Interviewer: An aspartate on a loop of our target, endoribonuclease YbeY from Tissierellia bacterium, sits against both the first and third helices of a 94-residue minibinder.

The target is: MTIYYDGQDKLTPEQKDWIERALETVFRVEGLDQAGEVSISFMDDEAIRQLNLEYRQLDATTDVLSFPQLESLAEAKALDYLFLGDIVINLDQVARQAGEYGHSQARELSYLTVHSLYHLLGFDHLEDDDKQQMRQKEKVIMELLEEI

The starting binder is: DEELEEAAERFLELVERRLRRAYPDGAQRKKRERALRYARQTIKSFLKYGPSGGPAPDPDDFLDDDDDDDDSGDPMLQFMMRQMAKRIKRLLAR

The two are predicted to dock like this:
């Protein structure tokens, strides 16, 4: 699986390593071993606000936007090569959330990557049961990343 | 050659499905059709000249005056078109 970065000039090697380990851990836990690609773009508050307005009809900043190519984990398991889609991460929000929660920015980036990957695999949080399932999956991944 | 064209057609099917999710039928159908036309032209250009034969088509050429064009444009549509061009280039360079 290859990550194609856009706007990565401000990422440290440690931050990229955490993002890549997050992806590898999600794939290992979910039983995905195919080659594939995902894009991750990094934007500021204003740039992501413009995308969020067009995509979600919300004139507001957000921490992440996910643009899935696949519809489900079952589809992902059936394909030989995975085009996962695109992730857009707001670096301004990463800095604020890391400070608010007392985490490093690398840890916050890994969380947003895990969260976005589950969206790209077709998980959502529109209903309370779906929300709890997704949160539990994210928790398992984050615990595994912190053991490494 | 024929393998490359088949790969491109399979990729276009994936592009169309993604665009239907982002731009459903109704008021946004024209945006979907422009993005799909952009993807086809990008594939045609890269098949004819090779991925290193020049830049991808300019997405702005596919944001016609008789559509939702205003001063702010459509940043999400432009973002998607640019990502599609990058993916097509990678696909056809293999």

How do they meet?

Designer: That aspartate, D86, forms salt bridges with binder R18 and R87. Beside it, target M43, F67 and V88 make a hydrophobic patch under binder F79. All structures and outcomes here come from computation, not experiment. Each variant is compared with the incumbent, the best design so far.

Interviewer: Does binding get worse or better with K86N?

Designer: Worse, the prediction says. Binder K86, on helix 3, forms a salt bridge with target D6. Asparagine is shorter and uncharged, so it presumably gives up that pairing, and the variant has no reliable placement on the target.

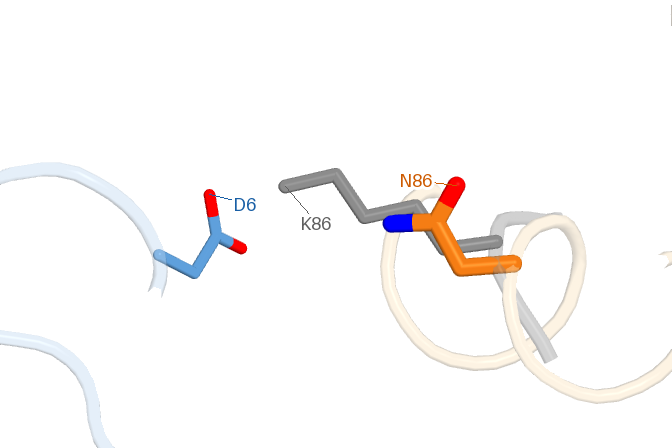
K86N beside target D6, with the old side chain gray, the new one orange and target residues blue. In every panel, a dashed line is a polar contact in that particular model; the description keeps to bonds found in a majority of the models.

Interviewer: Pick the word for R18F+F79Y+R94Y: stronger or weaker?

Designer: Weaker, as modelled. In the incumbent, binder R18 pairs with target D86, F79 covers the hydrophobic patch, and R94 rests on target Y81. Losing a charge pair or burying a hydroxyl could hurt, but the new pose is uncertain and the mutations can't be separated.

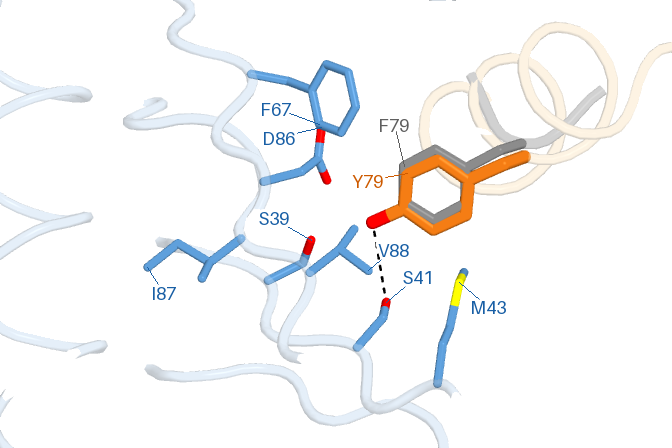
F79Y among target M43, F67, D86 and V88.

Interviewer: Is binding gained or reduced with F79L?

Designer: Greatly reduced, by prediction. From helix 3, binder F79 lies against target M43, F67, D86 and V88. Leucine yields no dependable pose, which suggests that a smaller hydrophobic side chain can't replace the broad, flat ring.

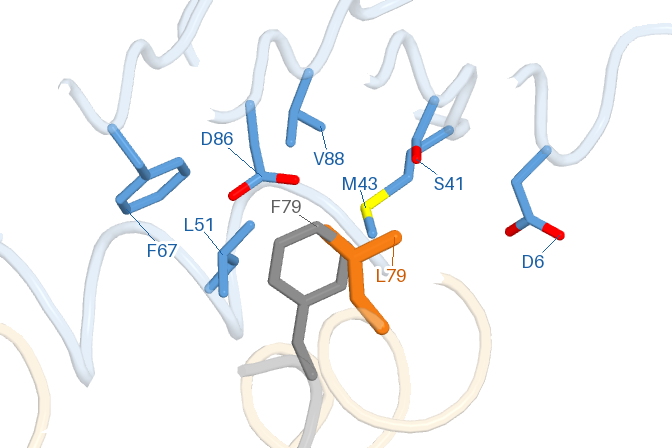
F79L with target M43, L51, F67 and V88.

Interviewer: Is R17K+R87K+R90P worse or better?

Designer: Far worse, in the computed comparison. Binder R17, R87 and R90 pair with target E75, D86 and E37 respectively, and the first two also hydrogen-bond to the target backbone. Lysine offers fewer hydrogen bonds, and proline tends to disrupt helices. Any of these might explain why the variant finds no settled position.

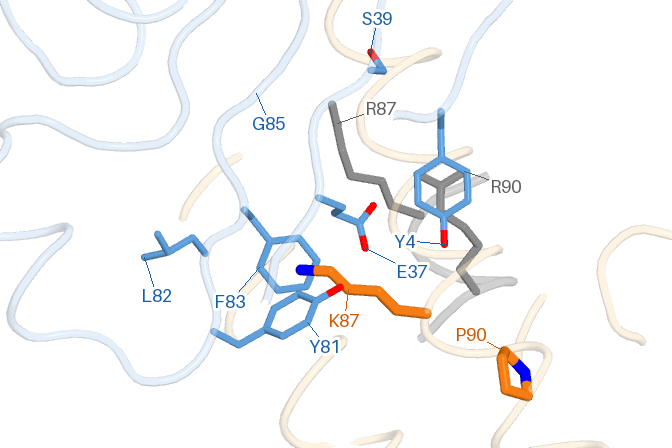
R87K+R90P laid onto the incumbent's pose, near target Y4, E37 and G85.

Interviewer: Stronger or weaker with Q83N?

Designer: Predicted to be much weaker. Binder Q83, on helix 3, leans on target D86. Asparagine keeps the amide but is one carbon shorter, so reach may matter, though there is no trustworthy pose to explain so large a drop.

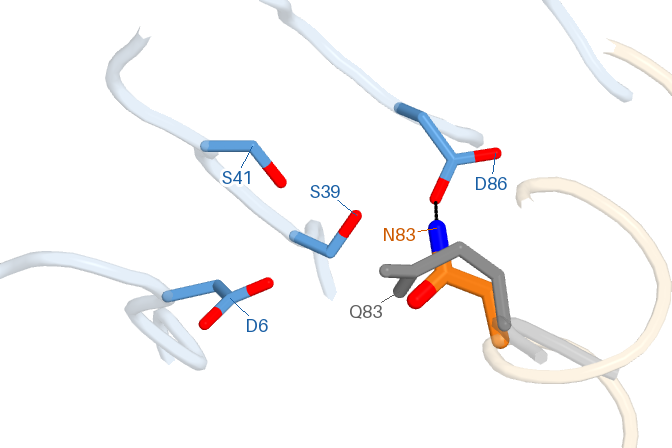
Q83N near target D6, S39, S41 and D86.

Interviewer: Does R17Y+F79T gain binding or reduce it?

Designer: A large reduction is expected. Tyrosine removes the charge that binder R17 offers target E75, and small, polar threonine replaces the ring over the hydrophobic patch. Both are plausible costs, but the complex is too uncertain to apportion them.

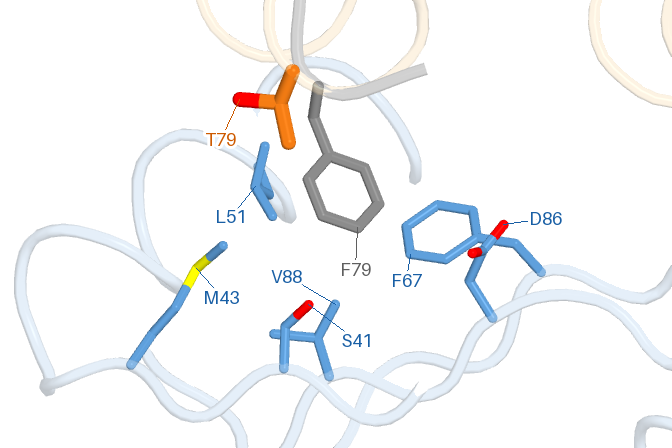
F79T laid onto the incumbent's pose, with target M43, F67 and V88.

Interviewer: And R17N alone, worse or better?

Designer: Far worse, the model indicates. From helix 1, binder R17 hydrogen-bonds to the backbone of target Q69 and pairs with target E75. The variant can't be placed with confidence, probably because asparagine lacks the length and charge for that job.

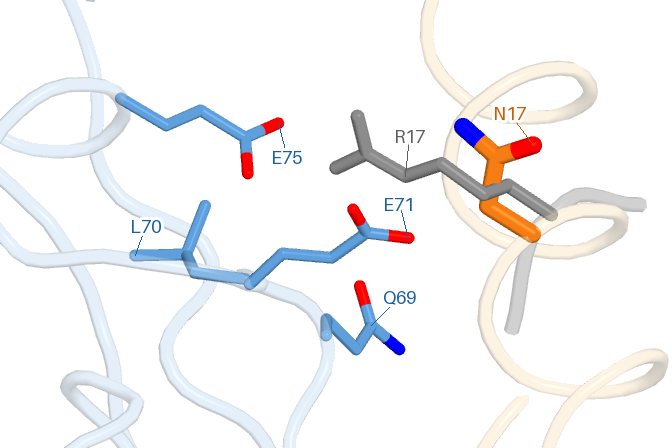
R17N beside target Q69, L70, E71 and E75.

Interviewer: Which word fits K86R+R90I, stronger or weaker?

Designer: Weaker, by a wide predicted margin. Binder K86 pairs with target D6, while binder R90 lies on target Y4 and pairs with target E37. Arginine preserves the first charge and isoleucine removes the second, but no clear pose emerges and neither mutation is isolated. The starting design remains the incumbent.

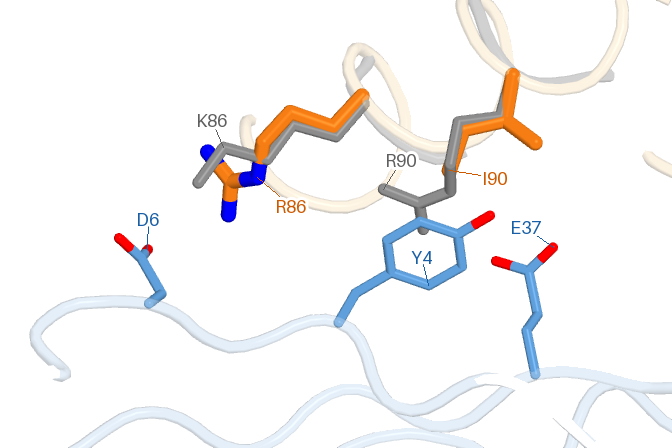
K86R+R90I laid onto the incumbent's pose, near target Y4, D6 and E37.

Interviewer: Is binding gained or reduced with A22V?

Designer: Gained, and the predicted gain is large. Binder A22, on helix 1, has no consistent target contact, whereas valine reaches target Y55. Binder R18 also picks up target F67. A slightly larger nonpolar side chain seems to fill space beside these aromatic rings. This variant becomes the incumbent.

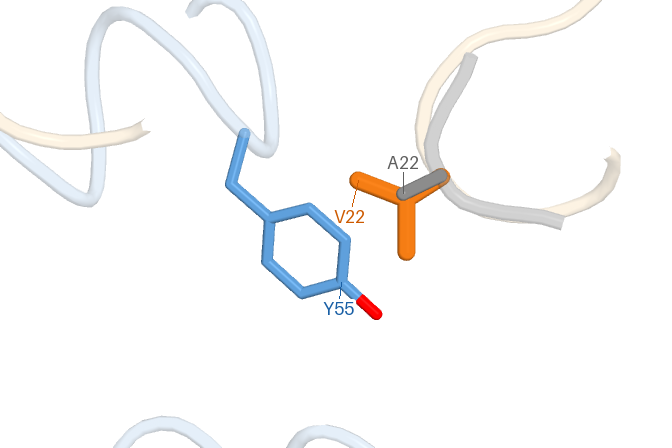
A22V next to target Y55.

Interviewer: Does binding get worse or better with R18Q+M76L?

Designer: Better, according to the prediction. Binder Q18 trades the salt bridge for hydrogen bonds to target Q69, D86 and the F67 backbone. On helix 3, L76 keeps methionine's contacts with target E54, Y55 and F67, adding L51 and a backbone hydrogen bond to E54. Binder V22 and M80 also meet target F67, although binder L14 loses its backbone bond to target Q69. Either mutation could be responsible, and both carry forward.

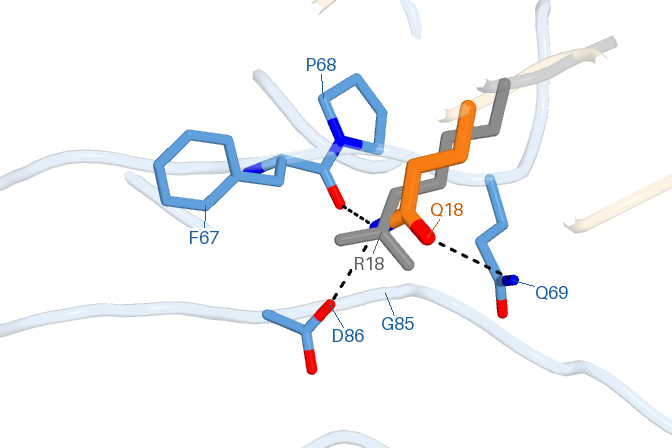
R18Q among target F67, Q69 and D86.

Interviewer: Stronger or weaker for R82K?

Designer: Neither; they are modelled as about equal. Although this position is on helix 3, neither side chain holds a steady contact with the target. The incumbent keeps R82.

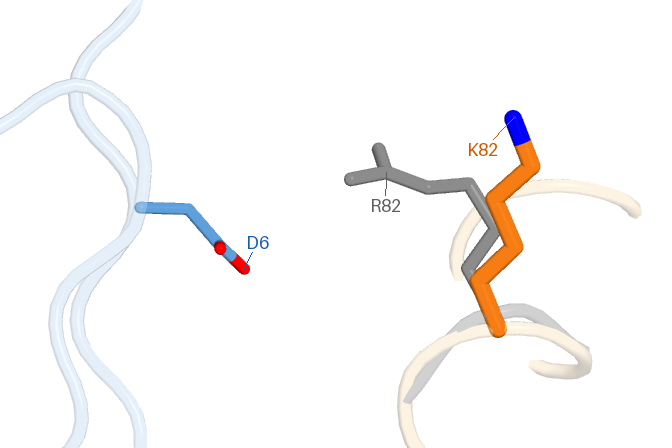
R82K shown with target D6.

Interviewer: Is binding gained or reduced with F11Y+S45I+P75T?

Designer: Gained, as computed. At the start of helix 3, P75 touches target Q50 and E54; threonine keeps Q50, adds target L51 and makes a backbone hydrogen bond to E54. Unlike proline, it has a backbone NH to donate, which may help. Binder D74 also loses its close, like-charge approach to target E54. Binder Y11 sits on target F83 as phenylalanine did, and position 45 has no steady contact either way. No mutation earns sole credit, and all three join the incumbent.

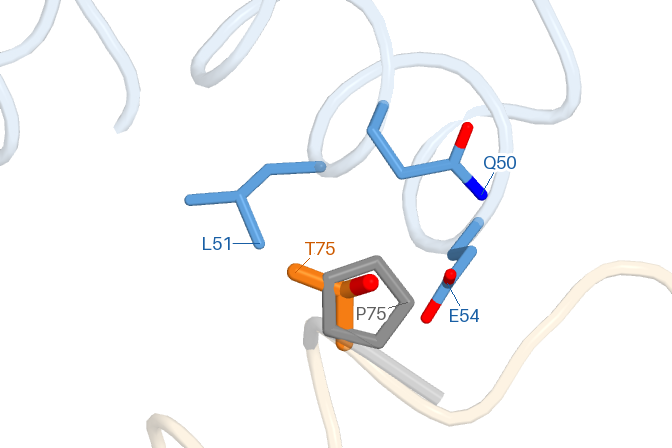
P75T beside target Q50, L51 and E54.

Interviewer: Is L14A worse or better?

Designer: Most likely neither, going by the prediction. On helix 1, alanine still touches target F83, so leucine's bulk appears unnecessary. Elsewhere contacts shift, with binder R87 replacing R90 in the salt bridge to target E37. L14 stays.

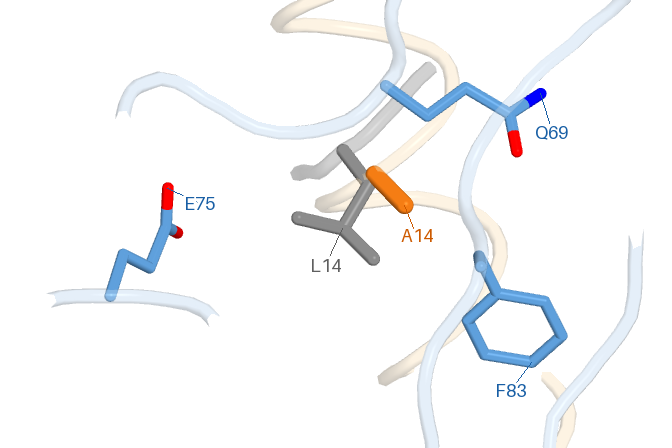
L14A with target Q69, E75 and F83.

Interviewer: Pick the word for R10K+Q83K: stronger or weaker?

Designer: Neither; expected binding is about equal. Binder position 10 has no lasting contact before or after. In the incumbent, Q83 now hydrogen-bonds to target D6 and S39. Lysine instead forms a salt bridge with D6 and a hydrogen bond to target S41, but binder K86 loses its own bridge to D6. That looks like an even exchange, and neither mutation is kept.

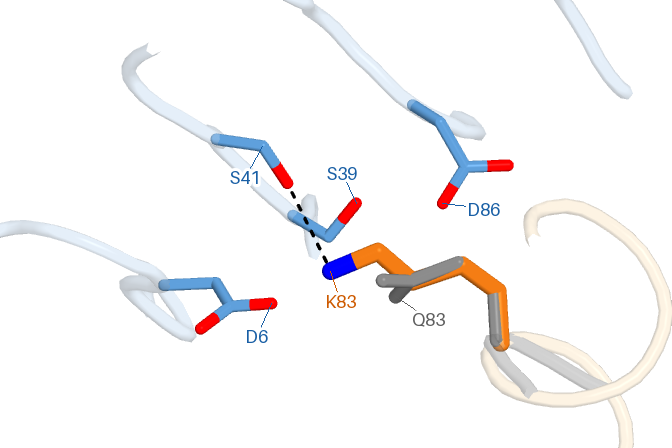
Q83K among target D6, S39, S41 and D86.

Interviewer: Gained or reduced with L14Q+G26P?

Designer: Neither; predicted binding is essentially unchanged. Glutamine, like leucine and alanine, rests against target F83, again suggesting a tolerant position. Binder residue 26, in a loop, makes no steady contact in either form. The incumbent stands.

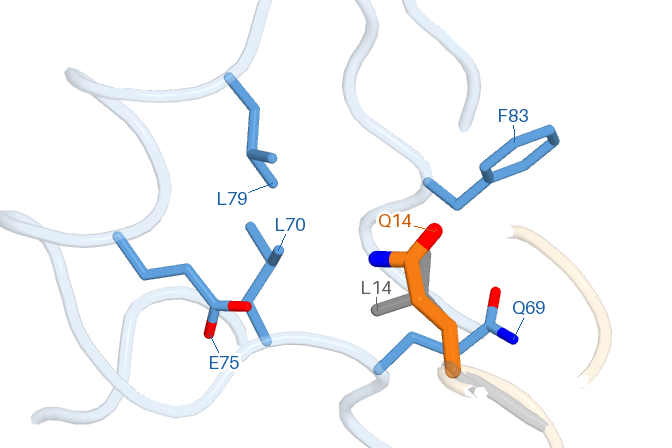
L14Q near target Q69, L70 and F83.

Interviewer: Does binding get worse or better with D74N+L76A+R87A?

Designer: Neither, as far as the model can tell. Binder A76 keeps target E54 but loses L51, Y55 and F67. Binder A87 gives up the bridge to target D86, and position 74 only grazes target E54 either way. Meanwhile binder R21 pairs with target E71, and binder Y23 and K31 engage target E54. Those new polar contacts may offset the losses, so neither alanine is necessarily harmless alone. Nothing carries forward.

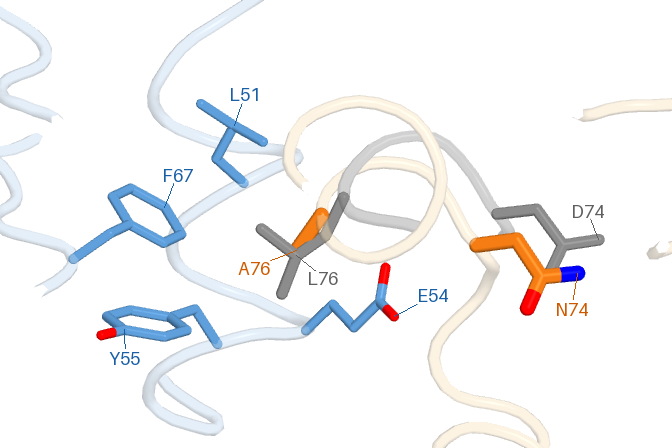
L76A+D74N with target L51, E54, Y55 and F67.

Interviewer: Stronger or weaker with D69E+R82I+Q83K?

Designer: Neither; they compute as about equal. Binder positions 69 and 82 have no regular target partner before or after. K83 again replaces glutamine's hydrogen bonds with a bridge to target D6 and a bond to target S41, apparently serving about as well. The incumbent is unchanged.

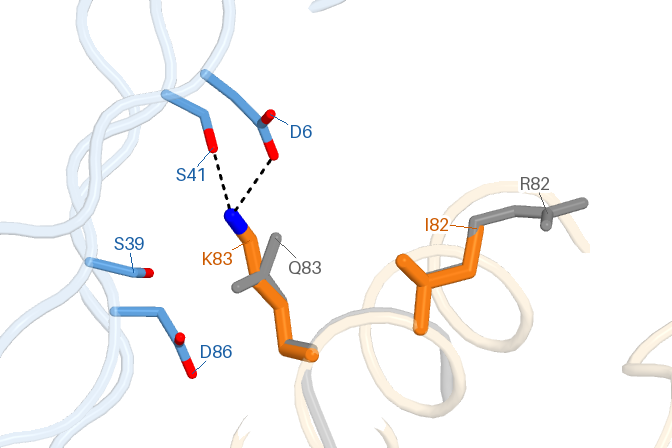
Q83K+R82I near target D6, S39, S41 and D86.

Interviewer: Which design comes out best overall?

Designer: The one carrying F11Y+R18Q+A22V+S45I+P75T+M76L. It is predicted to bind far better than the start, with a confidently modelled interface.

Its sequence is: DEELEEAAERYLELVERQLRRVYPDGAQRKKRERALRYARQTIKIFLKYGPSGGPAPDPDDFLDDDDDDDDSGDTLLQFMMRQMAKRIKRLLAR

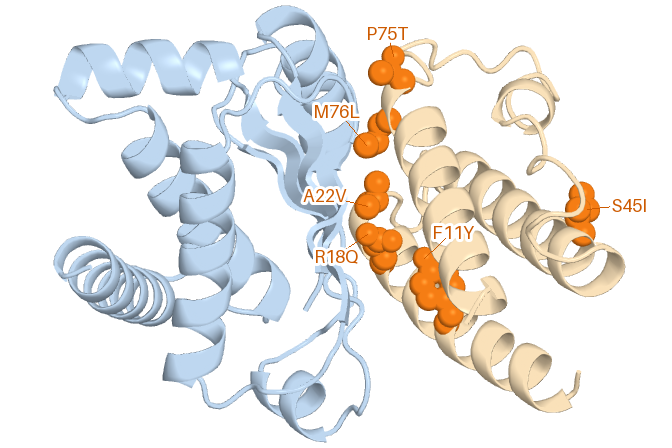
The final complex, with the target pale blue, the binder pale orange and side chains that differ from the start as orange spheres.

Interviewer: So what does this target want from a binder?

Designer: The predictions favor nonpolar cover over target M43, L51, Y55, F67 and V88. The clearest evidence is for phenylalanine at binder position 79 and valine at 22. Binder L76 and T75 extend that cover, and Q18 hydrogen-bonds alongside it, though these succeed only as parts of combined variants.

Around that core, the predictions favor long polar or basic side chains: binder R17 for target E71 and E75, K86 for target D6, and glutamine or lysine at 83. Binder R87 and R90 pair with target D86 and E37, but their individual worth is unresolved. Binder positions 14 and 82 appear tolerant.

The mutations to avoid, at least in the starting design, are those that shrink F79 or put asparagine at 17, 83 or 86. A proline late in helix 3 is also suspect, though it is never tested alone.